Substitutions in a minibinder against a probable bacterial molybdenum cofactor guanylyltransferase

Target sequence: MTDHYQIPFPEVTGVILAGGQSSRMGSNKALLPIRNGRFIEIIHRQLSSLFCEVLIVANEPETYAFLEGRVVADRYAGLGVLAGLHAALVETRTRHIFAVACDMPFLNDRLIRELVVRRETAEVVIPETEKGLEPLHAVYSTACLAPMEAALKENRRRVVSFFPEVRVVRLEPSRVAELDPDALSFRNINTPQEYFALRELEQRSPRTVQTTTLPQPAPPERFQFN

Starting binder, 94 residues: GLTVLLVTIVNLDDGDVDAVIIIEFDEDSDDIDYDRYIINNPDIEVDPEYDEDTDTLTFKIYEDGEQVGKLTFDLEGVESIEELAKNLEVDLTQ

Folding the sequences together gives this model.
């Protein structure tokens, strides 16, 4: 049953960084309940509207079996988010990934598109805010693999550790603020209360719009939603 | 020929589809038909308006009589369904 969708960026893979060394058993933010679903499902739906494949970086594939997509595990145990990004770049079928943390449910479609359209200008395309770079909301090329592996072999854990070895294009703070004035995209949300409170405070709609073009004619009574 | 754009309004919290706007575009004549909708959430209402002066097509979205969104298509110079889809501006509020 194949639906006909216009995927804006079929040459980029979405990545959700769902696992980490700081997680406790039974206390996974990605699995926080939101109504009839989970936190990670909100993020997964947003990425699936932009990318043909969404990878989940985690070490427990059964935990995420309810999501469509491959679950990939770290190859460098205990080295945090950098190891997770590395695993995604090893397993991706595309030259570029867009990677996001699993606790950022307020993704901004325009901001993501702005980063992704610049993918051919650098090995890293990353937003900068007044608080600094946002490496857990950024585009990475598979050309990052060699310098990432070098950093991981030196037991470096920070994502920015390999940036001196590659070209990094920054989306400057003024442009980020034009697209996302409250920097809502980068908010890490830890509880359902925070999610709903912030959505109300920022007047963020719980809705999004997806477009699909169809070959003609599509019978009015028989088309399908995804 | 006649091409179709589906504009789907999705609730992110549960993945439910609130409504689908069905826009038919005839690439030979540049005619647009926008009178068809599927409303799955009965609290949602879609109200189309075409502005001849600006050549824009606007869909106002209401929930329980309160406007919660506006979808705007700039129709100037549109010759294909792909151009129509790219010209969509979305303004959704809670």
């Amino acid at each position: 049953m194949t639906d006909h969708y216009q995927i804006p960026f079929p040459e980029v893979t979405g990545v959700i960084l769902a696992g980490g060394q700081s997680s406790r058993m039974g206390s996974n933010k990605a699995l926080l309940p939101i109504r009839n679903g989970r936190f990670i499902e909100i993020i997964h739906r947003q990425l699936s509207s932009l990318f043909c494949e969404v990878l989940i970086v985690a070490n427990e594939p059964e935990t995420y079996a309810f999501l469509e997509g491959r679950v990939v595990a770290d190859r460098y145990a205990g080295l945090g988010v950098l190891a997770g990004l590395h695993a995604a770049l090893v397993e991706t079928r595309t030259r570029h990934i867009f990677a996001v943390a699993c606790d950022m449910p307020f993704l901004n479609d325009r901001l993501i598109r702005e980063l992704v359209v610049r993918r051919e200008t650098a090995e890293v395309v990353i937003p900068e805010t007044e608080k600094g770079l946002e490496p857990l909301h950024a585009v990475y090329s598979t050309a990052c693999l060699a310098p990432m592996e070098a950093a991981l072999k030196e037991n470096r854990r920070r994502v920015v550790s390999f940036f001196p070895e590659v070209r990094v294009v920054r989306l400057e703070p003024s442009r980020v603020a034009e697209l996302d004035p409250d920097a809502l995209s980068f908010r890490n949300i830890n509880t359902p209360q925070e999610y709903f409170a912030l959505r109300e405070l920022e007047q963020r709609s719980p809705r999004t719009v997806q477009t699909t073009t169809l070959p003609q004619p599509a019978p009015p009574e028989r088309f399908q939603f995804n | 020929g006649l091409t179709v754009l589906l504009v789907t309004i999705v609730n992110l919290d549960d993945g439910d589809v609130d409504a689908v706007i069905i826009i038919e575009f005839d690439e030979d004549s540049d005619d647009i038909d926008y009178d068809r909708y599927i409303i799955n959430n009965p609290d949602i209402e879609v109200d189309p308006e075409y502005d001849e002066d600006t050549d824009t097509l606007t869909f106002k979205i209401y929930e329980d009589g309160e406007q919660v969104g506006k979808l705007t298509f700039d129709l100037e110079g549109v010759e294909s369904i792909e151009e129509l889809a790219k010209n969509l501006e979305v303004d959704l509020t809670q």

The site centred on a target strand running from Arg207 to Leu214, which paired with the binder's first strand through backbone hydrogen bonds. In the following loop, binder Leu12 and Asp13 met target Arg45, and Asp13 also reached target Arg35, Tyr195 and Arg199. Binder Asp18 and Glu63 formed salt bridges with target Arg207. All structures and binding effects were computed rather than measured. Each candidate was made from, and compared with, the best design so far, termed the template.

(1) With glutamate in place of Asp13, isoleucine in place of Glu63 and phenylalanine in place of Gln94, interaction was predicted to be disfavoured. Isoleucine could not keep the salt bridge to target Arg207, and glutamate may have overreached Asp13's partners. No reliable complex emerged to distinguish these possibilities.

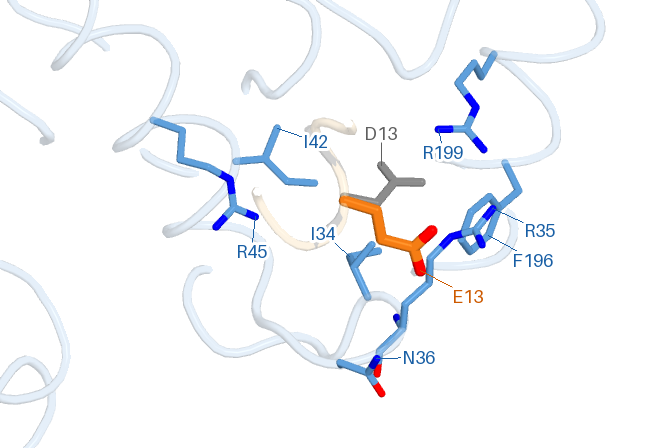
Glutamate (orange, new) in place of Asp13 (gray, old), with target Arg35, Arg45 and Arg199 (blue). Only one of the repeated predictions is pictured each time, with dashes for its possible hydrogen bonds; a bond that most other predictions lack is treated as absent in the text.

(2) Judged against the template, arginine in place of Gln94 conferred improved predicted binding. Glutamine had only grazed the target, whereas arginine made a backbone-to-backbone hydrogen bond with target Gln203. The benefit may therefore have come from a better-seated chain end. Arg94 was carried forward.

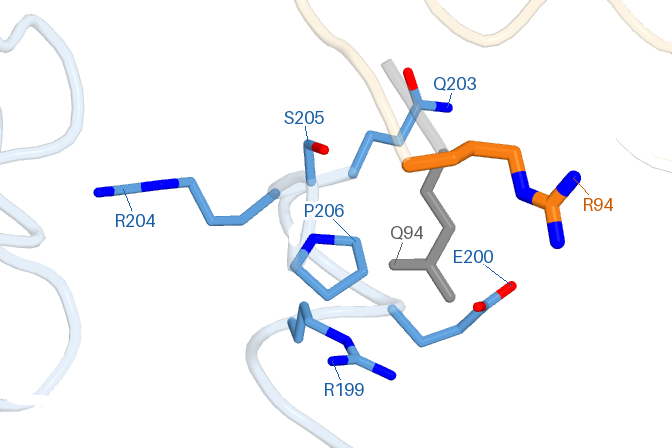
Arginine in place of Gln94, with target Gln203, Arg204 and Ser205.

(3) With leucine in place of Thr8, methionine in place of Leu12 and asparagine in place of Arg94, predicted affinity decreased sharply. All the original residues had made backbone hydrogen bonds, and Leu12 had nestled against target Arg45, Gln46 and Pro206 to Thr208. The candidate could not be placed confidently, leaving the cause unresolved.

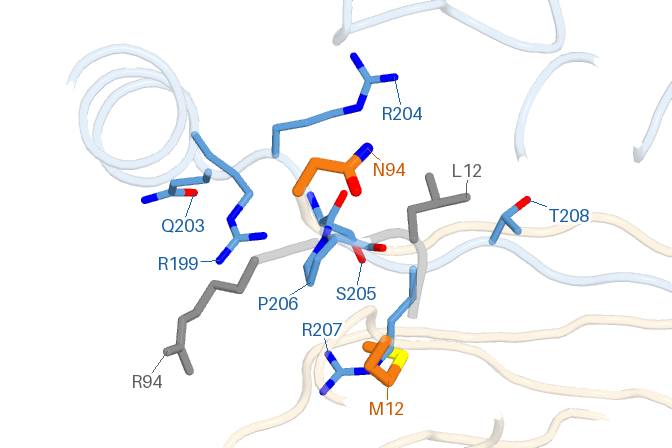
Methionine in place of Leu12 and asparagine in place of Arg94, with target Gln203 to Thr208.

(4) When threonine in place of Val4 and alanine in place of both Val10 and Leu71 were introduced, modelled binding declined steeply. The valines had paired with target Leu214 and Thr208, and Leu71 had rested against target Val209. Lost hydrophobic bulk may have loosened the sheet, although no dependable structure showed this.

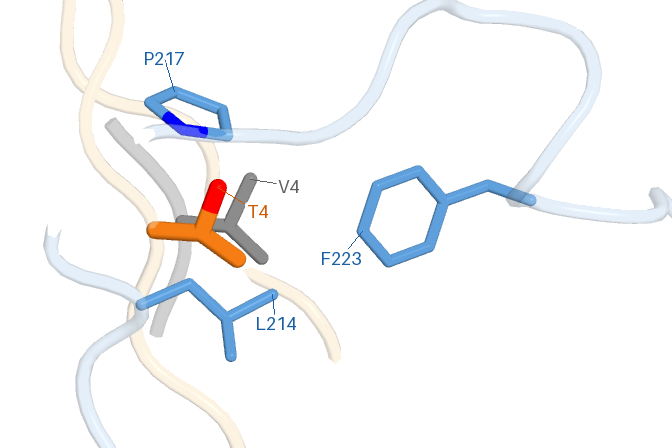
Threonine in place of Val4, with target Leu214 and Pro217.

(5) With histidine in place of Asp14, predicted binding trailed that of the template. This loop aspartate had formed a salt bridge with target Arg35 and a backbone hydrogen bond to target Arg45. Histidine's contacts were uncertain, but removing a negative charge beside these arginines was probably unfavourable.

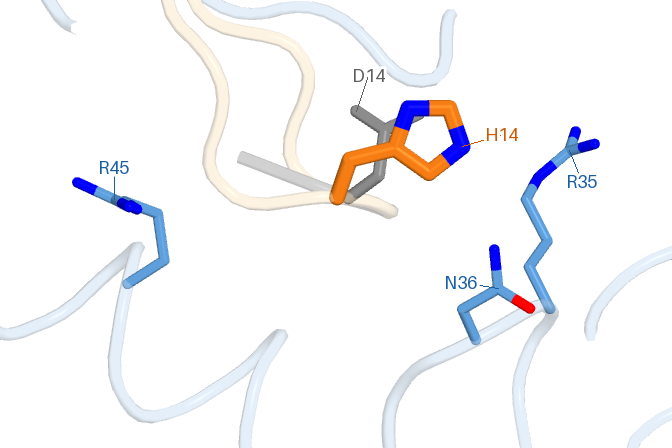
Histidine in place of Asp14, with target Arg35, Asn36 and Arg45.

(6) Asparagine in place of Thr8 and tyrosine in place of Glu63 left computed binding far below the template's. Thr8 had paired with target Gln210, and asparagine generally suits strands less well; tyrosine removed a charge facing target Arg207. Either could have contributed, and the binding geometry was unresolved.

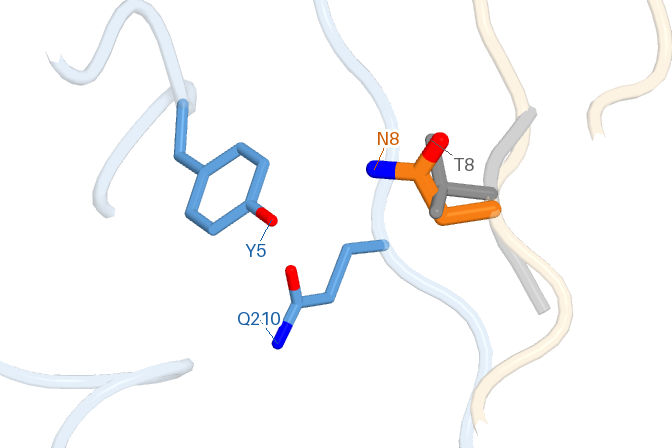
Asparagine in place of Thr8, with target Tyr5 and Gln210.

(7) With isoleucine in place of Thr3 and serine in place of Leu5, interaction was predicted to be strongly disfavoured. On the first strand, Thr3 had lacked a steady partner, while Leu5 had lain against target Thr211. Small, polar serine may have forfeited that packing, but the candidate gave no trustworthy complex.

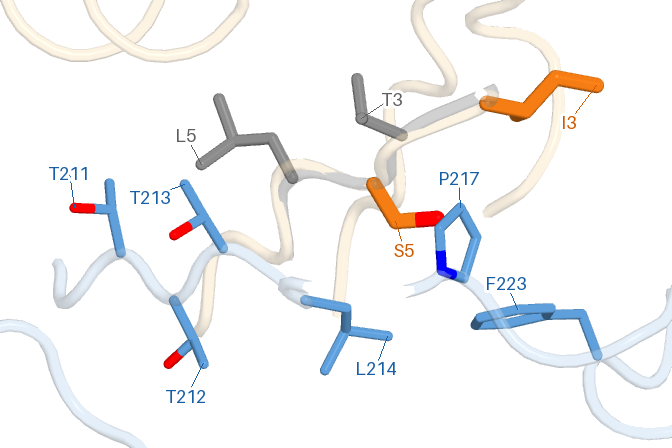
Isoleucine in place of Thr3 and serine in place of Leu5, with target Thr211 to Leu214.

(8) Judged against the template, aspartate in place of Asn11, glutamate in place of Asp18 and tryptophan in place of Ile39 conferred greatly diminished predicted binding. Of the original residues, only Asp18 had engaged the target firmly, through target Arg207. A longer acid may have fitted poorly there, though the new contacts could not be established.

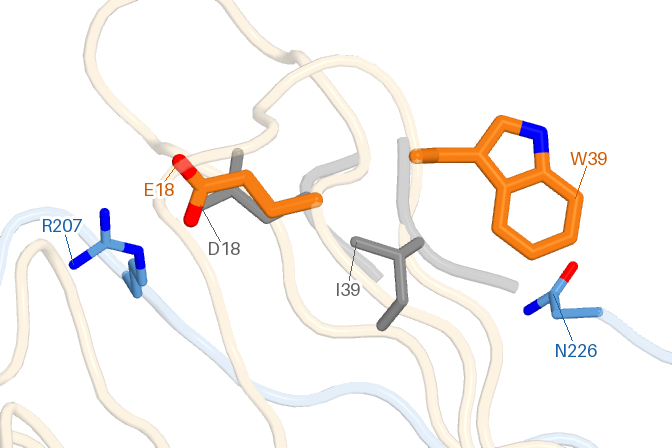
Glutamate in place of Asp18 and tryptophan in place of Ile39, with target Arg207 and Asn226.

(9) With methionine in place of both Leu5 and Val10, and tryptophan in place of Ile44, predicted affinity increased. Met5 still touched target Thr211, while Met10 kept its strand pairing and added packing against target Arg45 and Thr208. On the fourth strand, Trp44 lay against target Arg207, which isoleucine had only brushed, although binder Glu63 lost its salt bridge there. Broader packing plausibly explained the joint gain, and all three substitutions were retained.

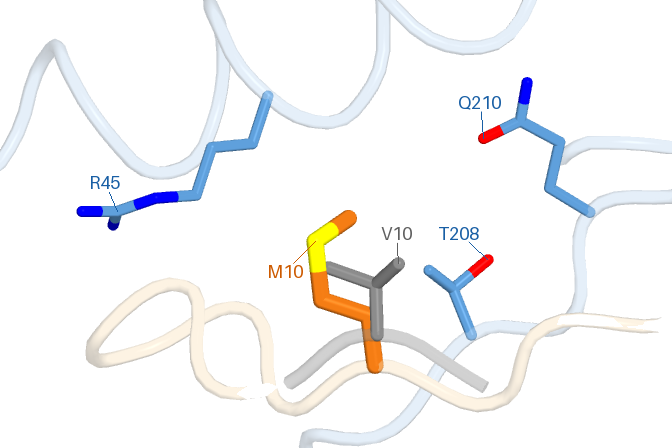
Methionine in place of Val10, with target Arg45, Thr208 and Gln210.

(10) When glycine in place of Ser29 and tryptophan in place of Val90 were introduced, modelled binding improved. Loop position 29 had no steady target contact before or after. On the last strand, Trp90 kept valine's contact with target Val209 and extended to target Thr208, making its large ring the likelier contributor. Both were carried forward.

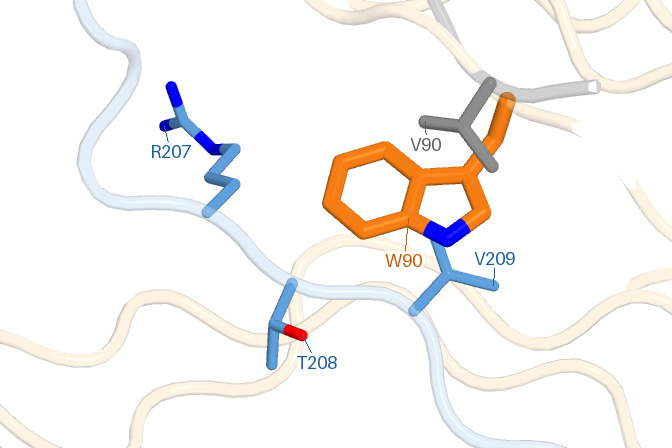
Tryptophan in place of Val90, with target Arg207, Thr208 and Val209.

(11) With tyrosine in place of Leu92, predicted binding trailed the template's by a wide margin. Leu92, also on the last strand, had leaned on target Arg207. No confident arrangement was found, but this position may have lacked room for a rigid ring.

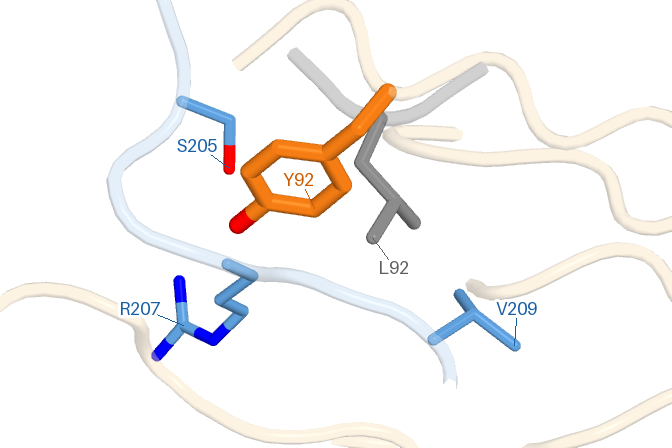
Tyrosine in place of Leu92, with target Ser205, Arg207 and Val209.

(12) Tyrosine in place of Asn11, glutamate in place of Asp13 and leucine in place of Ala85 sent computed binding sharply down. Asn11 had touched target Pro206, Asp13 had bridged target Arg35 and Arg199, and helical Ala85 had skimmed target Thr211. Every replacement was larger, so crowding was possible, but the complex was too uncertain to tell.

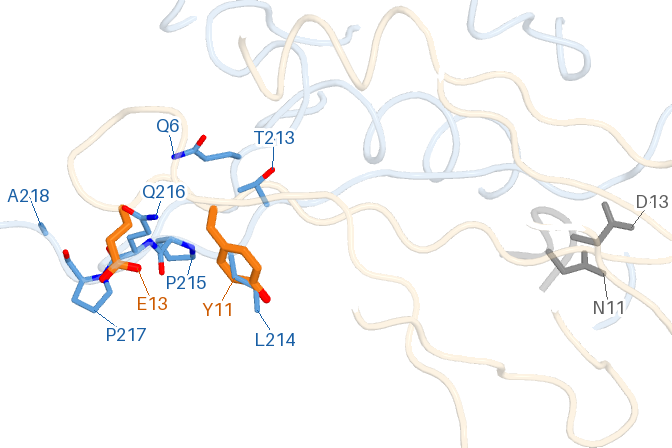
Tyrosine in place of Asn11 and glutamate in place of Asp13, with target Gln6 and Thr213 to Ala218.

(13) With phenylalanine in place of Val4, interaction was predicted to be essentially unaffected. Both residues packed against target Leu214 and hydrogen-bonded to its backbone, so the ring apparently added little. The template kept valine.

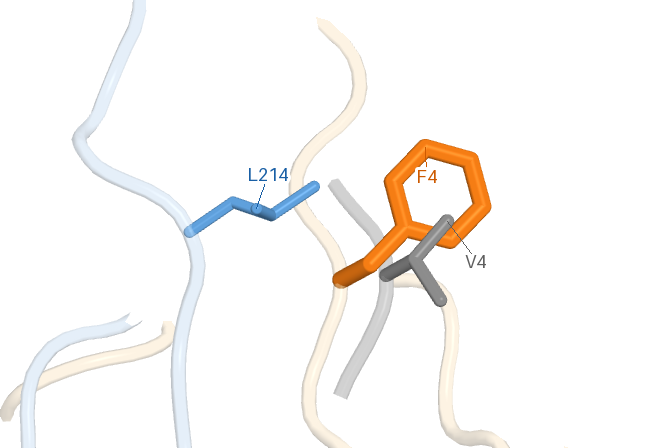
Phenylalanine in place of Val4, with target Leu214.

(14) Judged against the template, alanine in place of Asp18 conferred much weaker predicted binding. From the second strand, Asp18 had offered target Arg207 both packing and a salt bridge. Alanine's placement was unreliable, but this isolated substitution suggested that the carboxylate was important.

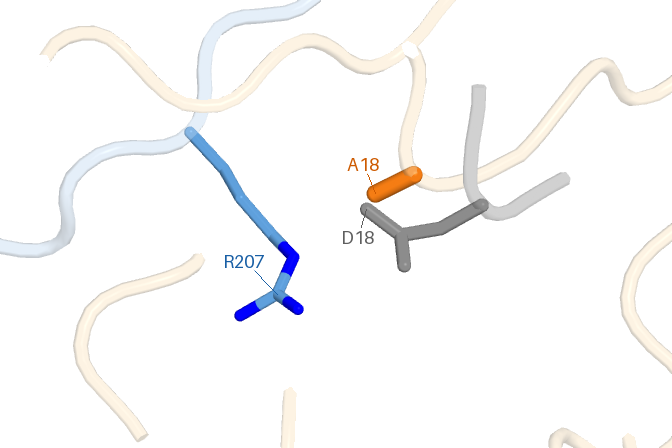
Alanine in place of Asp18, with target Arg207.

(15) With tyrosine in place of Asp18, predicted affinity decreased greatly. No credible complex emerged, and aromatic bulk apparently could not replace the charge facing target Arg207. Together with alanine and, less directly, glutamate in candidate 8, this pointed to a preference for a short acid.

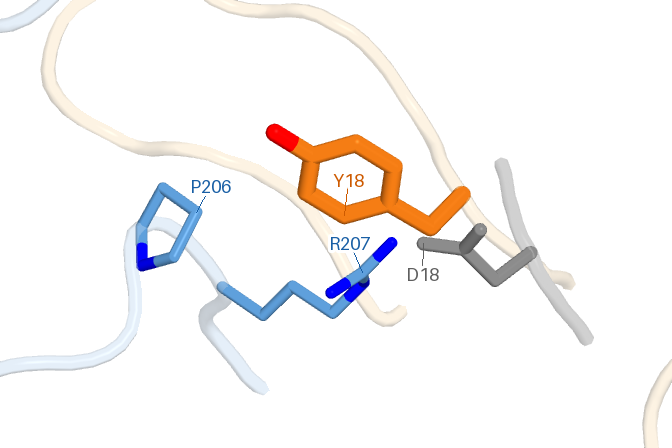
Tyrosine in place of Asp18, with target Pro206 and Arg207.

(16) When phenylalanine in place of Ile39, valine in place of Leu88 and tryptophan in place of Glu89 were introduced, modelled binding improved. Position 39 still lacked a steady partner, and position 88 remained peripheral. Unlike glutamate, Trp89 on the last strand settled against Arg110 in a target helix, perhaps because aromatic rings suit arginine's flat, charged group. Binder Val7 and Ala85 gained contact with target Thr211, and binder Lys86 with target Pro8, while binder Asp13 lost some packing. The substitutions were retained together, their separate effects unknown.

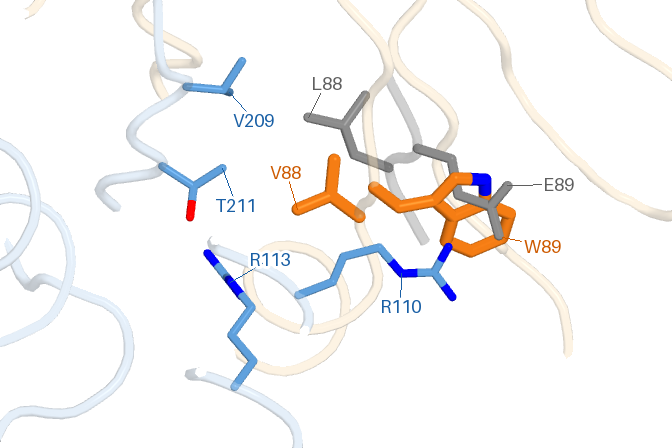
Valine in place of Leu88 and tryptophan in place of Glu89, with target Arg110, Arg113 and Thr211.

(17) With alanine in place of Leu2, tryptophan in place of Asp13 and glutamine in place of Lys86, predicted binding fell far behind the template's. Leu2 had been marginal and Lys86 had touched target Pro8, whereas Asp13 had bonded to target Arg45, Tyr195 and Arg199. Disruption of that polar network was a plausible cause, unconfirmed by any reliable structure.

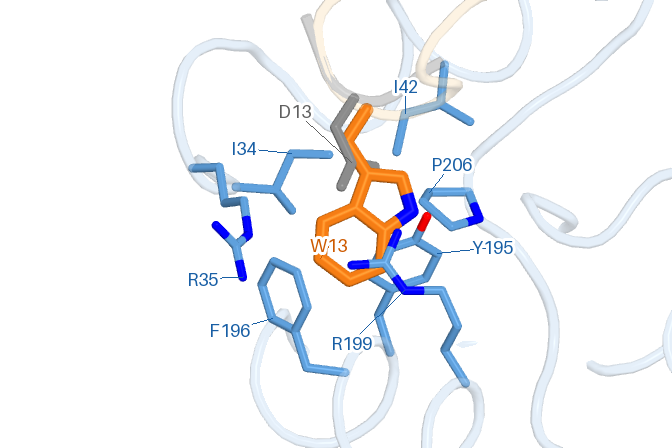
Tryptophan in place of Asp13, with target Arg35, Tyr195 and Arg199.

(18) Leucine in place of Val4 and lysine in place of Leu6 brought computed binding far down. Backbone pairing with target Leu214 and Thr212 persisted, but position 6 exchanged packing against target Tyr5 for target Thr212. The binder shifted, gaining some contacts while losing others with target Ile42, Pro206 and Gln216. A charge at a hydrophobic position may have been costly, but the contacts did not explain so large a drop.

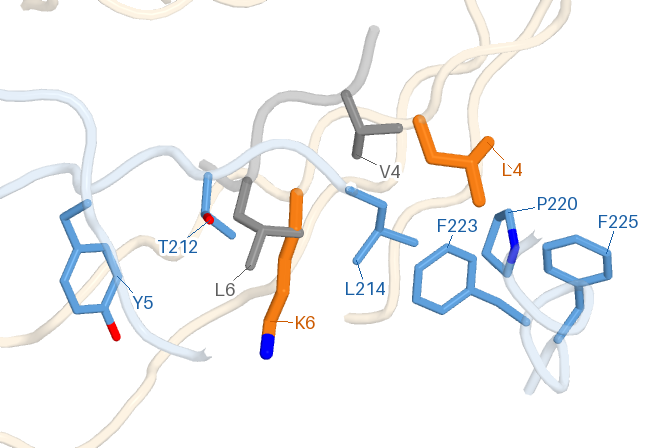
Leucine in place of Val4 and lysine in place of Leu6, with target Tyr5, Thr212 and Leu214.

Candidate 16 was the best overall, with a confidently modelled interface and predicted binding far better than at the start. It carried Met5, Met10, Gly29, Phe39, Trp44, Val88, Trp89, Trp90 and Arg94.

Final sequence: GLTVMLVTIMNLDDGDVDAVIIIEFDEDGDDIDYDRYIFNNPDWEVDPEYDEDTDTLTFKIYEDGEQVGKLTFDLEGVESIEELAKNVWWDLTR

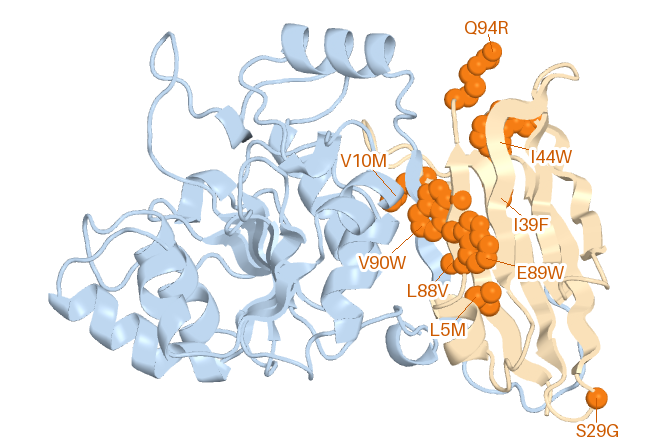
The final complex, with the target pale blue, the binder pale orange and substituted side chains as orange spheres.

Overall, the predictions favoured a binder strand paired with target Thr208 to Leu214 through binder positions 4, 6, 8 and 10, with hydrophobic side chains at 4, 5, 6 and 10 and threonine retained at 8. Beyond it, they favoured leucine at 12 and aspartates at 13, 14 and 18 facing the target's arginines, although single substitutions supported this only at 14 and 18. Target Arg207 was a focal point, surrounded by binder Asp18, Trp44 and Leu92. Predicted gains came with arginine at 94 and, in combined substitutions, methionine at 5 and 10 and tryptophan at 44, 89 and 90. The predictions argued against removing the acids at 14 or 18, against tyrosine at 92 and, less certainly, against replacing Asp13 or introducing small or polar residues along the pairing strand.